# An antibody Fv interface with a Caulobacter DUF2188 protein

The target was a DUF2188 domain-containing protein from Caulobacter, possibly represented by a single domain. Its binding site spanned several β-strands, their adjoining loops and one face of a helix.

Target sequence: MRNVFVVSPFDGGWCVKVASTGEVLFFDTGGQAERRARALASEARATFGEAEVWIHDAAGRLVGRWVDDRYEIVADPGEAVAA

Starting Fv: VH: EVQLVESGGGLVQPGGSLRLSCAASGFTFSLGYSNWVRQAPGKGLEWVGEIKDLGPIITTHYAESVKGRFTISRDDSKNSLYLQMNSLKTEDTAVYYCARNIYILDSSGRPLERFYPWGQGTTVTVSS VL: DIVMTQTPLSLSVTPGQPASISCKSSQAIINLPLLGIFNWVLQKPGQSPQRLIYEASNRDSGVPDRFSGSGSGTDFTLKISRVEAEDVGVYYCMQRWYGLTFGQGTKLEIK

A model of the two together, with the target as the first chain:
């Protein structure tokens, strides 16, 4: 899926990775990154009908996904989701 | 100041293999997205493939014309991107460029500058 | 797969005259700020490609203000208000949302 926005930590803060373009947006906090990723996903969903936000915790493990404004908890944190 | 240097090109017979390298200077390879793009003599730019770092997942995608023959990899300890080319064909003759997203960060992790450089290219000639 | 179609494929322009290059995409290009989705790239003779315009309308550092980009959706335009000798080369549109894709290129020459 190209319409994915990945929220993850890095040394120095948080970022949103844009799966379609490979751009990285930088933020001071995970909350700021998540808010921005959800705004971007809302715009992409309006245009393409679908978008997701993947949420990682401070340890870099995948813990949840936003799918069409519904939050889904990942049952096995750190598990990769195939593109 | 920020430079990408491709290497590993040369003359090879059809069916042969080559490994191209793209080395970066002035920054550390830790985030983002890199591409290989080629240009056949007298032709336009053609995308070859990509590698993306999406957290714990690293994904690659390839143009249909090279799928199954070319493999992109990276080595963060050497700040390098690679293109392994197998089963080369005469139509693979081209100048190969790497094109990468580069982010310069300050000590607090905030972006100071963004670059989208292309390397100078390395020439691959596939000929009997 | 998305197709990017440039017109014209070749331009021969008298110095000081304007030039215009069109790029049409087969699918709508999303316009999100800071994502760098739609760009114009210039390859001068004997050089590697370099970004000229990003996000459809923003000039890259060092690009003269005689270059302007516009457009959205499926239709994008690059304009040069007064062509100079240093502007020769091949201009490509490109997009990054549907996998990196280039137009065919437009070769600009001085008449």
């Amino acid at each position: 899926m190209r319409n994915v926005f990945v929220v993850s930590p890095f040394d120095g803060g948080w970022c949103v990775k844009v799966a379609s373009t490979g751009e990285v947006l930088f933020f001071d906090t995970g909350g700021q990154a998540e808010r921005r990723a959800r705004a971007l996903a809302s715009e992409a969903r309006a245009t393409f009908g679908e978008a997701e936000v993947w949420i990682h915790d401070a340890a870099g493990r995948l813990v949840g996904r936003w799918v069409d404004d519904r939050y889904e908890i990942v049952a096995d944190p750190g598990e990769a989701v195939a593109a | 100041e920020v430079q990408l240097v491709e290497s590993g090109g040369g003359l090879v017979q059809p069916g042969g293999s080559l490994r191209l390298s793209c080395a970066a200077s002035g920054f550390t390879f830790s985030l983002g997205y890199s591409n290989w793009v080629r240009q056949a003599p007298g032709k336009g730019l053609e995308w070859v493939g990509e590698i993306k770092d999406l957290g714990p997942i690293i994904t690659t995608h390839y143009a249909e014309s090279v799928k199954g023959r070319f493999t992109i990899s990276r080595d963060d300890s050497k700040n390098s991107l690679y293109l392994q080319m197998n089963s080369l064909k005469t139509e693979d003759t081209a100048v190969y460029y790497c094109a990468r997203n580069i982010y310069i960060l300050d000590s607090s992790g905030r972006p100071l500058e963004r670059f989208y450089p292309w390397g100078q290219g390395t020439t691959v000639t596939v000929s009997s | 797969d998305i197709v990017m179609t440039q017109t014209p494929l070749s331009l021969s322009v008298t110095p000081g005259q304007p030039a215009s290059i069109s790029c049409k995409s087969s699918q709508a290009i999303i316009n999100l700020p800071l994502l760098g989705i739609f760009n114009w790239v210039l390859q001068k003779p004997g050089q590697s490609p370099q970004r000229l315009i990003y996000e459809a309308s923003n000039r890259d550092s060092g690009v003269p203000d005689r270059f302007s980009g516009s457009g959205s959706g499926t239709d994008f335009t690059l304009k040069i208000s007064r062509v100079e000798a240093e502007d020769v080369g091949v201009y490509y549109c490109m997009q990054r949302w549907y996998g990196l894709t280039f137009g065919q290129g437009t070769k600009l020459e001085i008449k």

All structures and outcomes described here were computed predictions, and none was measured. The prefixes H: and L: mark the binder's heavy and light chains, while unprefixed residues belong to the target. Numbering is sequential along each chain and follows no antibody scheme. Each step was made from, and compared with, the best design so far, called the reference.

## The Thr21–Val24 segment and its surroundings

Step 1, H:p.Tyr116Gly, removed a CDR-H3 ring that lay against Glu23 and hydrogen-bonded to it. Judged against the reference, the variant's predicted hold on the target was looser. It could not be placed reliably, so its contacts were unknown, but glycine presumably gave up the side-chain bond and made the loop more flexible.

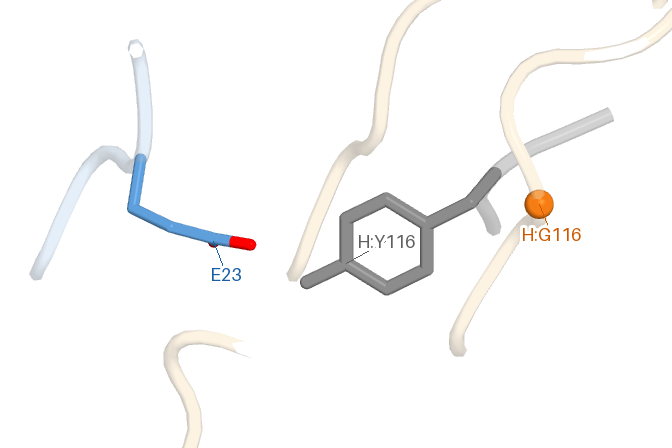
H:p.Tyr116Gly is overlaid on the earlier pose beside Glu23, with the old side chain gray, the new residue orange and the target blue. Dashes in these pictures mark polar contacts in a single prediction; the text follows the consensus of the predictions, so the two can differ.

Step 2 paired H:p.Gly32Trp in CDR-H1 with L:p.Ile30Trp in CDR-L1. The glycine had no stable contact, while the isoleucine touched Ala44 and Phe48 on the helix. The variant was expected to bind much as before and was not kept. H:Trp32 covered Lys17, Val18, Ala19, Gly22 and Val24, and L:Trp30 added Phe5, Glu43 and Thr47. However, H:Leu31 left Val24 and Phe26, and H:Asp53 lost its salt bridge to Lys17, which may have cancelled the gains.

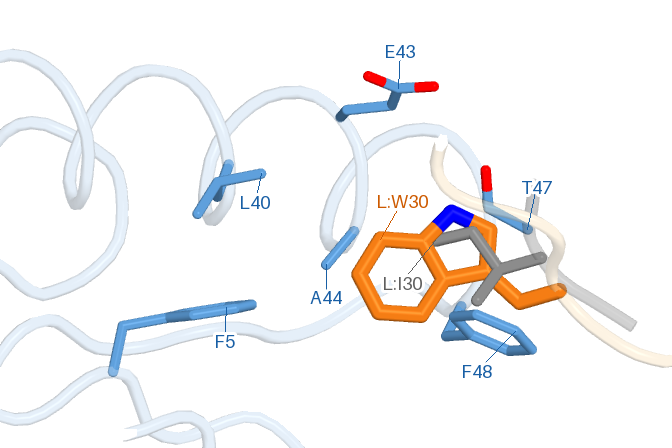
L:p.Ile30Trp is shown with Phe5, Leu40, Glu43, Ala44, Thr47 and Phe48.

Step 3, H:p.Gly32Lys, placed a positive charge at the same non-contacting glycine. The net prediction was much poorer binding, and no dependable pose emerged. Because tryptophan had been tolerated in the double mutant, size alone seemed an unlikely cause. Burying a charge near Val24, or bringing it close to Lys17, was more plausible.

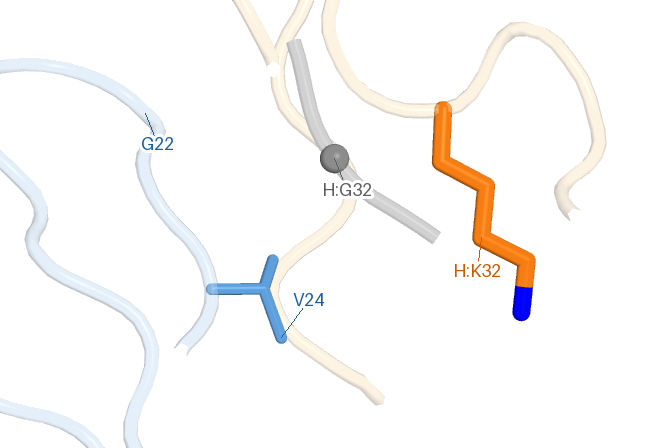
H:p.Gly32Lys is overlaid on the earlier pose near Gly22 and Val24.

Step 4, L:p.Gly99Gln, added a polar side chain at a CDR-L3 position with no persistent target contact. In a word, the predicted effect was neutral. Glutamine found no steady partner either, and the loss of packing by H:Lys52 on Ala19 and H:Ile57 on Trp54 apparently mattered little.

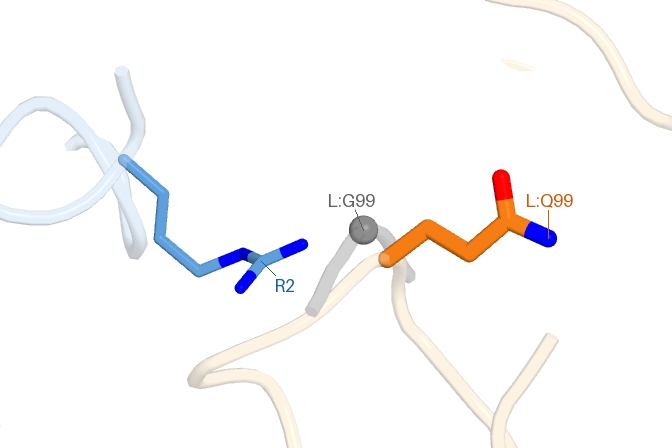
L:p.Gly99Gln is shown near Arg2.

Step 5, H:p.Tyr33Ala, shortened a CDR-H1 residue that rested on Thr21 and Gly22. The prediction marked it as probably a better binder, and it became the reference. Alanine still touched Gly22 and now formed a main-chain hydrogen bond with it. Elsewhere, H:Leu31 reached Phe10, L:Leu35 reached Glu23 and the L:Trp97 backbone bonded to Ser20, although some CDR-H2 packing was lost. Removing the ring may have let the two backbones approach more closely.

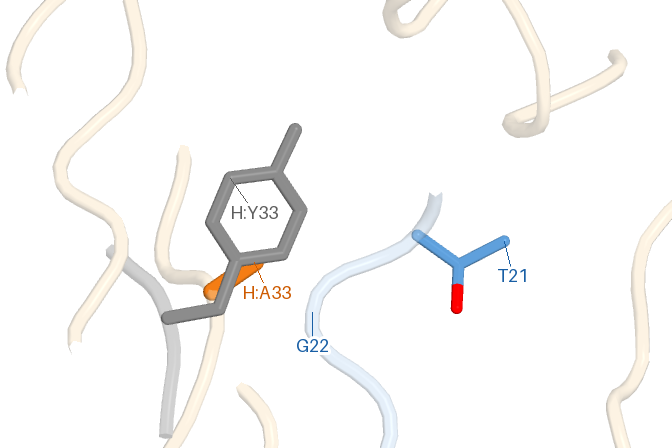
H:p.Tyr33Ala is shown against Thr21 and Gly22.

## The Ala19–Ser20 turn and the flanking hydrophobic surfaces

Step 6 combined H:p.Phe29Val in CDR-H1 with H:p.Lys52Leu in CDR-H2. The phenylalanine touched Phe10, while the lysine lay on Gly22 and hydrogen-bonded to the backbone of Ala19 and Ser20. Relative to the reference, the modelled hold was looser. Valine made no steady contact, and leucine, whose side chain cannot donate hydrogen bonds, simply rested on Ala19. The pose shifted, separating H:Tyr103 from Phe26 and the Val24 backbone, and H:Arg110 from Asp28. Either mutation could have been responsible.

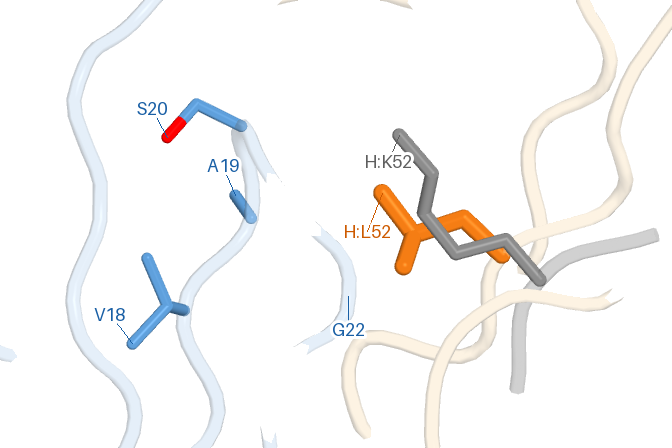
H:p.Lys52Leu is shown with Val18, Ala19, Ser20 and Gly22.

Step 7, L:p.Tyr98His, replaced a CDR-L3 ring that leaned on Phe48. The variant was predicted to bind less avidly. Histidine instead touched Arg2 and made a main-chain bond with Ser20, while L:Trp97 lost its own bond to that serine. The smaller, more polar ring was probably a poorer partner for Phe48.

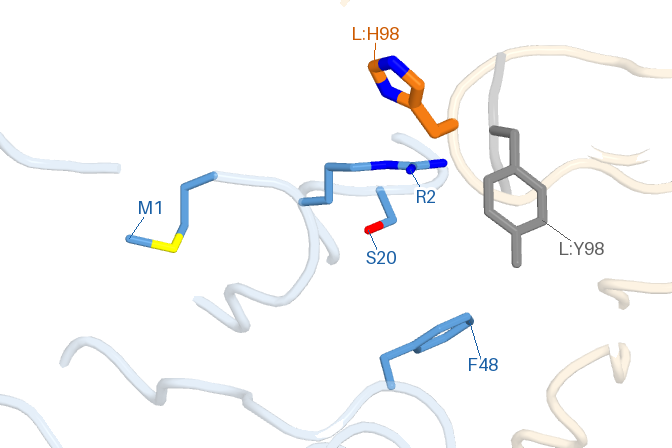
L:p.Tyr98His is shown among Met1, Arg2, Ser20 and Phe48.

Step 8, H:p.Leu31Tyr, enlarged a CDR-H1 residue in contact with Phe10 and Val24. The computed result was poorer binding. Tyrosine kept both partners and added Phe26, but H:Tyr103 lost Phe26 and its bond to the Val24 backbone, and the H:Arg110 salt bridge to Asp28 disappeared. The new ring seemed to compete with CDR-H3 for the same surface.

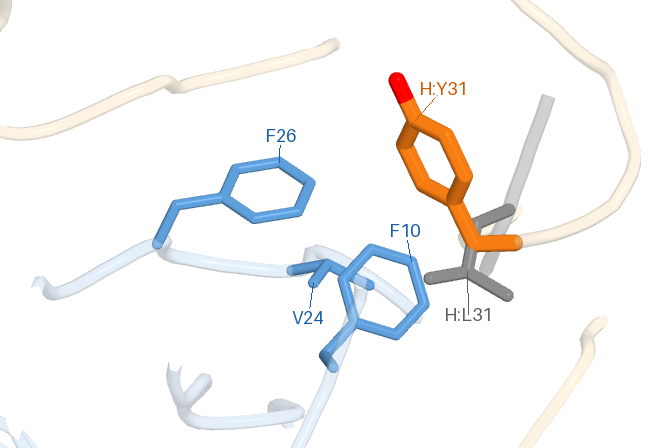
H:p.Leu31Tyr is shown with Phe10, Val24 and Phe26.

Step 9, L:p.Leu32Trp, altered the CDR-L1 leucine seated against Phe5, Leu40 and Glu43. The prediction was best summed up as neutral, and the reference stood. Tryptophan hydrogen-bonded to Glu43 and exchanged Phe5 and Leu40 for Ala44 and Phe48, apparently trading one hydrophobic patch for a comparable one.

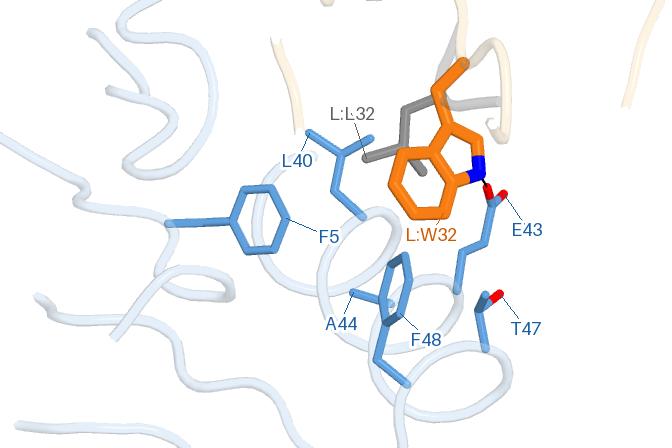
L:p.Leu32Trp is shown with Phe5, Leu40, Glu43, Ala44, Thr47 and Phe48.

## Glu23 and the Phe10–Phe26 patch

Step 10, H:p.Arg114Leu, removed a CDR-H3 arginine that formed a salt bridge with Glu23. It was modelled as probably a neutral change and was not retained. Leucine had no lasting contact, and the bonds from H:Ala33 to Gly22 and H:Tyr103 to Val24 also lapsed. The contacts did not explain why these losses were tolerated.

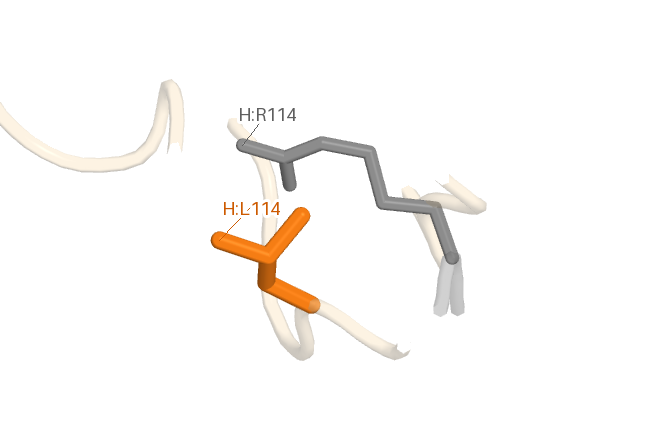
H:p.Arg114Leu is shown with the earlier binder overlaid on the new pose and no target residue near enough to draw.

Step 11, H:p.Pro111Val, replaced a CDR-H3 proline lying against Phe26. Compared with the reference, the predicted grip was looser. Valine still touched Phe26, so the contacts offered no explanation, although proline's constrained backbone may have helped to shape the loop.

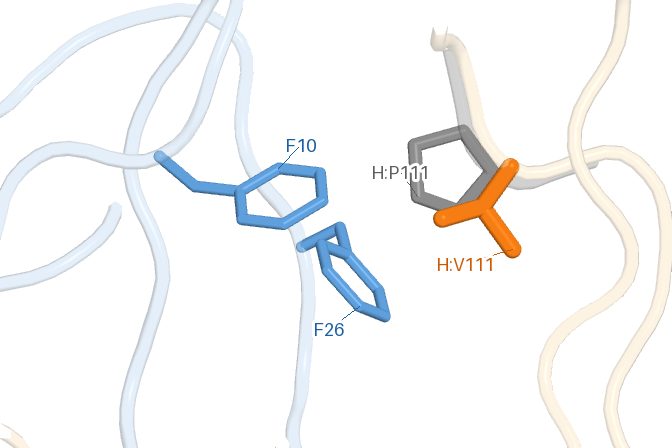
H:p.Pro111Val is shown beside Phe10 and Phe26.

Step 12 joined H:p.Phe29Tyr to L:p.Pro33Leu. The phenylalanine touched Phe10, and the backbone of the CDR-L1 proline hydrogen-bonded to Arg36. This variant was expected to bind less avidly. Tyrosine stayed on Phe10, whereas leucine only grazed Arg36. In addition, L:Leu35 left Glu23 and L:Trp97 lost its bond to Ser20. Losing the proline may have unsettled CDR-L1, but neither mutation was tested alone.

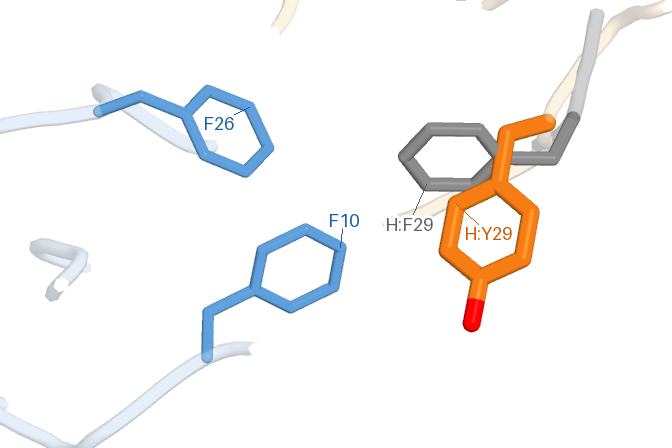
H:p.Phe29Tyr is shown with Phe10 and Phe26.

Step 13, H:p.Asn101Asp, put a negative charge on a CDR-H3 residue that only brushed Gly22 and Glu23. The net prediction was greatly improved binding, and the variant became the reference. Aspartate touched the same residues just as lightly, and the gain at the interface was a hydrogen bond from the L:Gly36 backbone to Glu23. Direct contacts did not account for so large an effect, particularly for an acid near another acid. Aspartate may instead have organized the surrounding binder loops.

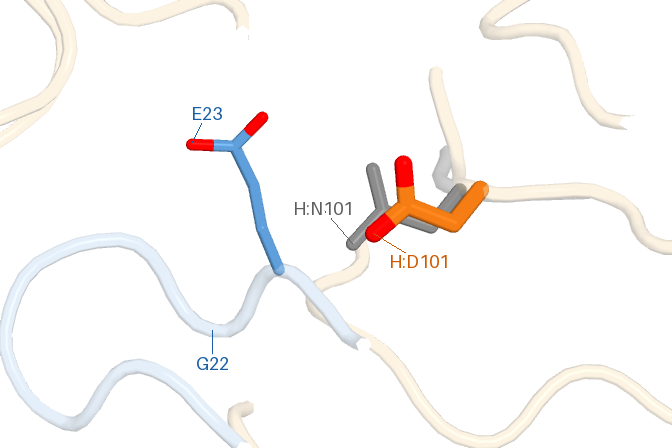
H:p.Asn101Asp is shown near Gly22 and Glu23.

Step 14, H:p.Asp101Tyr, exchanged that lightly contacting aspartate for a bulky ring. In brief, predicted binding was far worse. Tyrosine scarcely reached Glu23, which lost both its salt bridge with H:Arg114 and its bond to L:Gly36. The ring probably disturbed an arrangement that the small acid had supported.

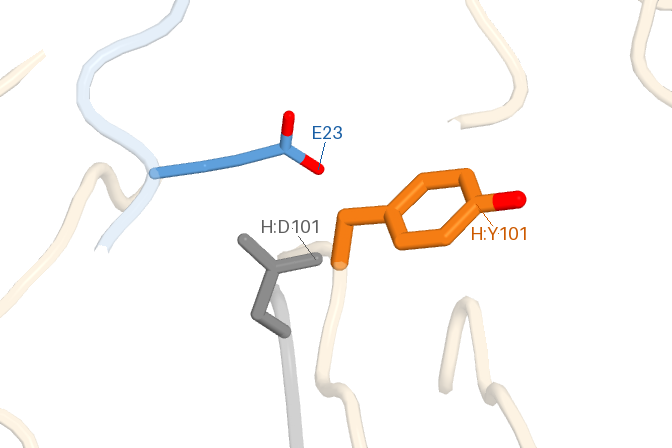
H:p.Asp101Tyr is shown near Glu23, with the earlier binder overlaid on the new pose.

Step 15 combined H:p.Phe29Tyr with L:p.Gly36Asp. In this reference the phenylalanine had no stable contact, and the CDR-L1 glycine bonded to Glu23 through its backbone. The pair was modelled as probably a better binder and was carried forward. Tyrosine lay against Phe10 and hydrogen-bonded to Asp11, while aspartate preserved the backbone bond. L:Trp97 gained Val18, and L:Arg96 lost its salt bridge to Glu23. The Asp11 bond, absent in step 12, may have helped, but the contributions of the two mutations could not be separated.

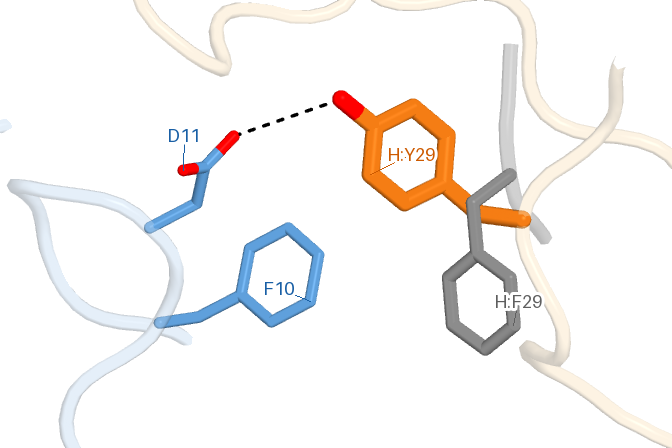
H:p.Phe29Tyr is shown with Phe10 and Asp11.

## The helix face and the rim of the site

Step 16, L:p.Leu32Gln, introduced an amide where leucine met Phe5, Leu40 and Glu43. Against the new reference, the computed hold was looser. Glutamine kept Leu40 and hydrogen-bonded to Glu43 but left Phe5, and the H:Asp53 salt bridge to Lys17 was lost. Tryptophan had also left Phe5 without penalty, so hydrophobic character seemed more important here than any one partner.

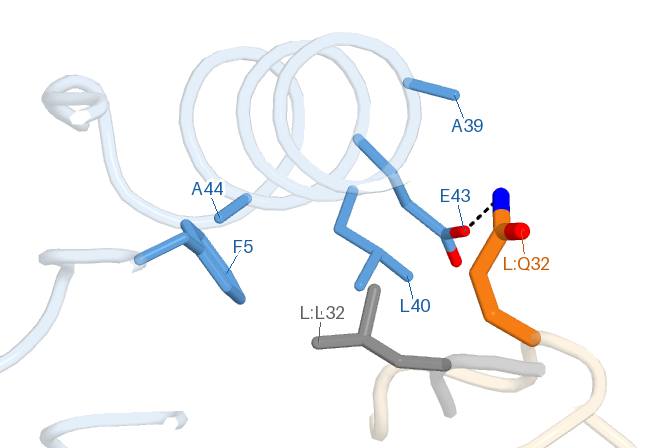
L:p.Leu32Gln is shown with Phe5, Ala39, Leu40, Glu43 and Ala44.

Step 17, H:p.Gly55Tyr, added a ring at a CDR-H2 glycine that skimmed Lys17. The variant was expected to bind about as before and was set aside. Tyrosine made only glancing contact with Val6, Ser8 and Lys17, probably burying too little surface to matter.

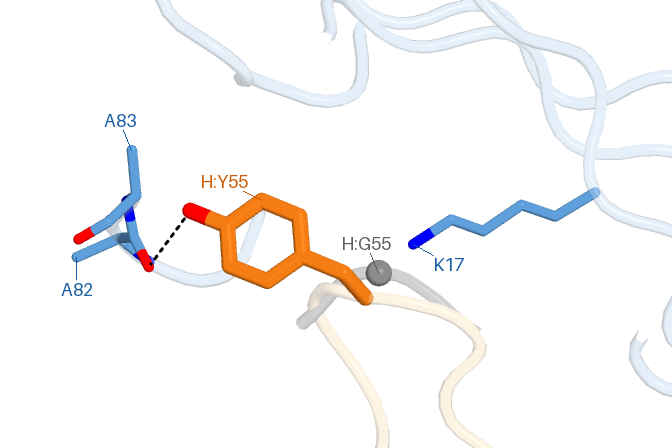
H:p.Gly55Tyr is shown with Lys17, Ala82 and Ala83.

Step 18 paired H:p.Asp101Ser with L:p.Tyr98Leu. The aspartate lightly touched Thr21 and Glu23, and the tyrosine rested on Arg2 and Phe48. The overall prediction was much poorer binding. Serine made no steady contact, and leucine lost Phe48 and only brushed Arg2. H:Leu105 also left Phe26, and L:Leu32 left Phe5. Both positions had been sensitive when mutated alone, so both may have contributed.

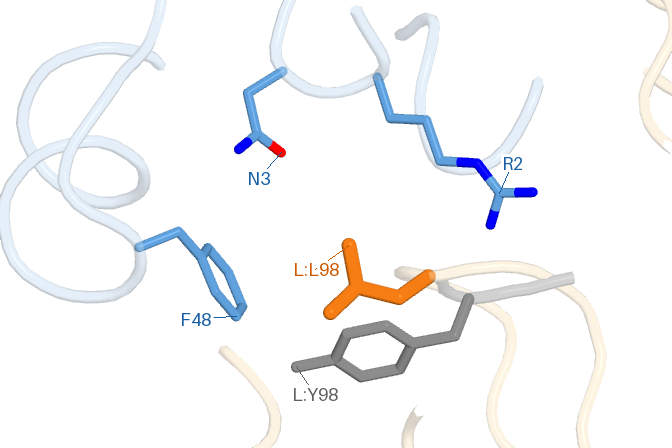
L:p.Tyr98Leu is shown with Arg2, Asn3 and Phe48.

## The interface as a whole

The best design was that of step 15, which carried H:p.Phe29Tyr, H:p.Tyr33Ala, H:p.Asn101Asp and L:p.Gly36Asp. It was predicted to bind far better than the starting Fv, and its interface was modelled with confidence.

Final Fv: VH: EVQLVESGGGLVQPGGSLRLSCAASGFTYSLGASNWVRQAPGKGLEWVGEIKDLGPIITTHYAESVKGRFTISRDDSKNSLYLQMNSLKTEDTAVYYCARDIYILDSSGRPLERFYPWGQGTTVTVSS VL: DIVMTQTPLSLSVTPGQPASISCKSSQAIINLPLLDIFNWVLQKPGQSPQRLIYEASNRDSGVPDRFSGSGSGTDFTLKISRVEAEDVGVYYCMQRWYGLTFGQGTKLEIK

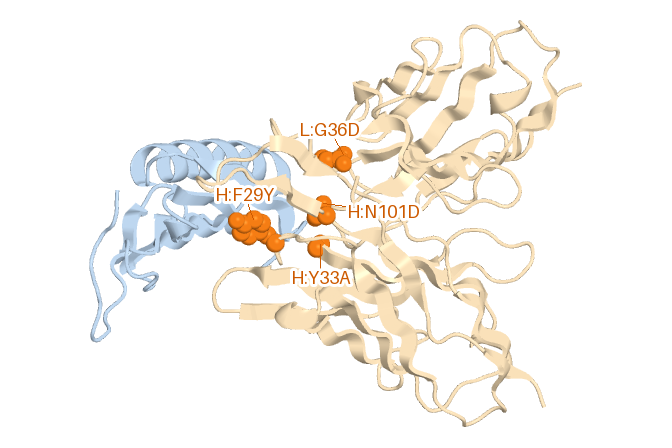
The final complex is shown with the target pale blue, the binder pale orange and the side chains that differ from the start as orange spheres.

The predictions favored hydrophobic cover on two target surfaces. On the strands, H:Tyr29, H:Leu31, H:Tyr103, H:Leu105 and H:Pro111 covered the patch formed by Phe10, Val24 and Phe26. On the helix, L:Ile30, L:Leu32, L:Trp97 and L:Tyr98 covered Leu40, Ala44 and Phe48. Polar contacts completed the interface: H:Lys52, L:Arg96 and H:Tyr103 bonded to the target backbone between Ala19 and Val24, the L:Asp36 backbone bonded to Glu23, and H:Asp53 and H:Arg110 paired with Lys17 and Asp28, respectively.

The strongest predicted preference was for aspartate at H:101, despite its slight direct contact. The predictions also favored a small residue at H:33, leucine over tyrosine at H:31, proline at H:111, tyrosine at H:116 and L:98, and a hydrophobic side chain at L:32. Tyrosine at H:29 and aspartate at L:36 were supported only as a pair. The changes to avoid included lysine at H:32, a bulky ring at H:101 and more polar replacements against the helix, while larger aromatic residues at L:32 and H:55 brought no predicted gain.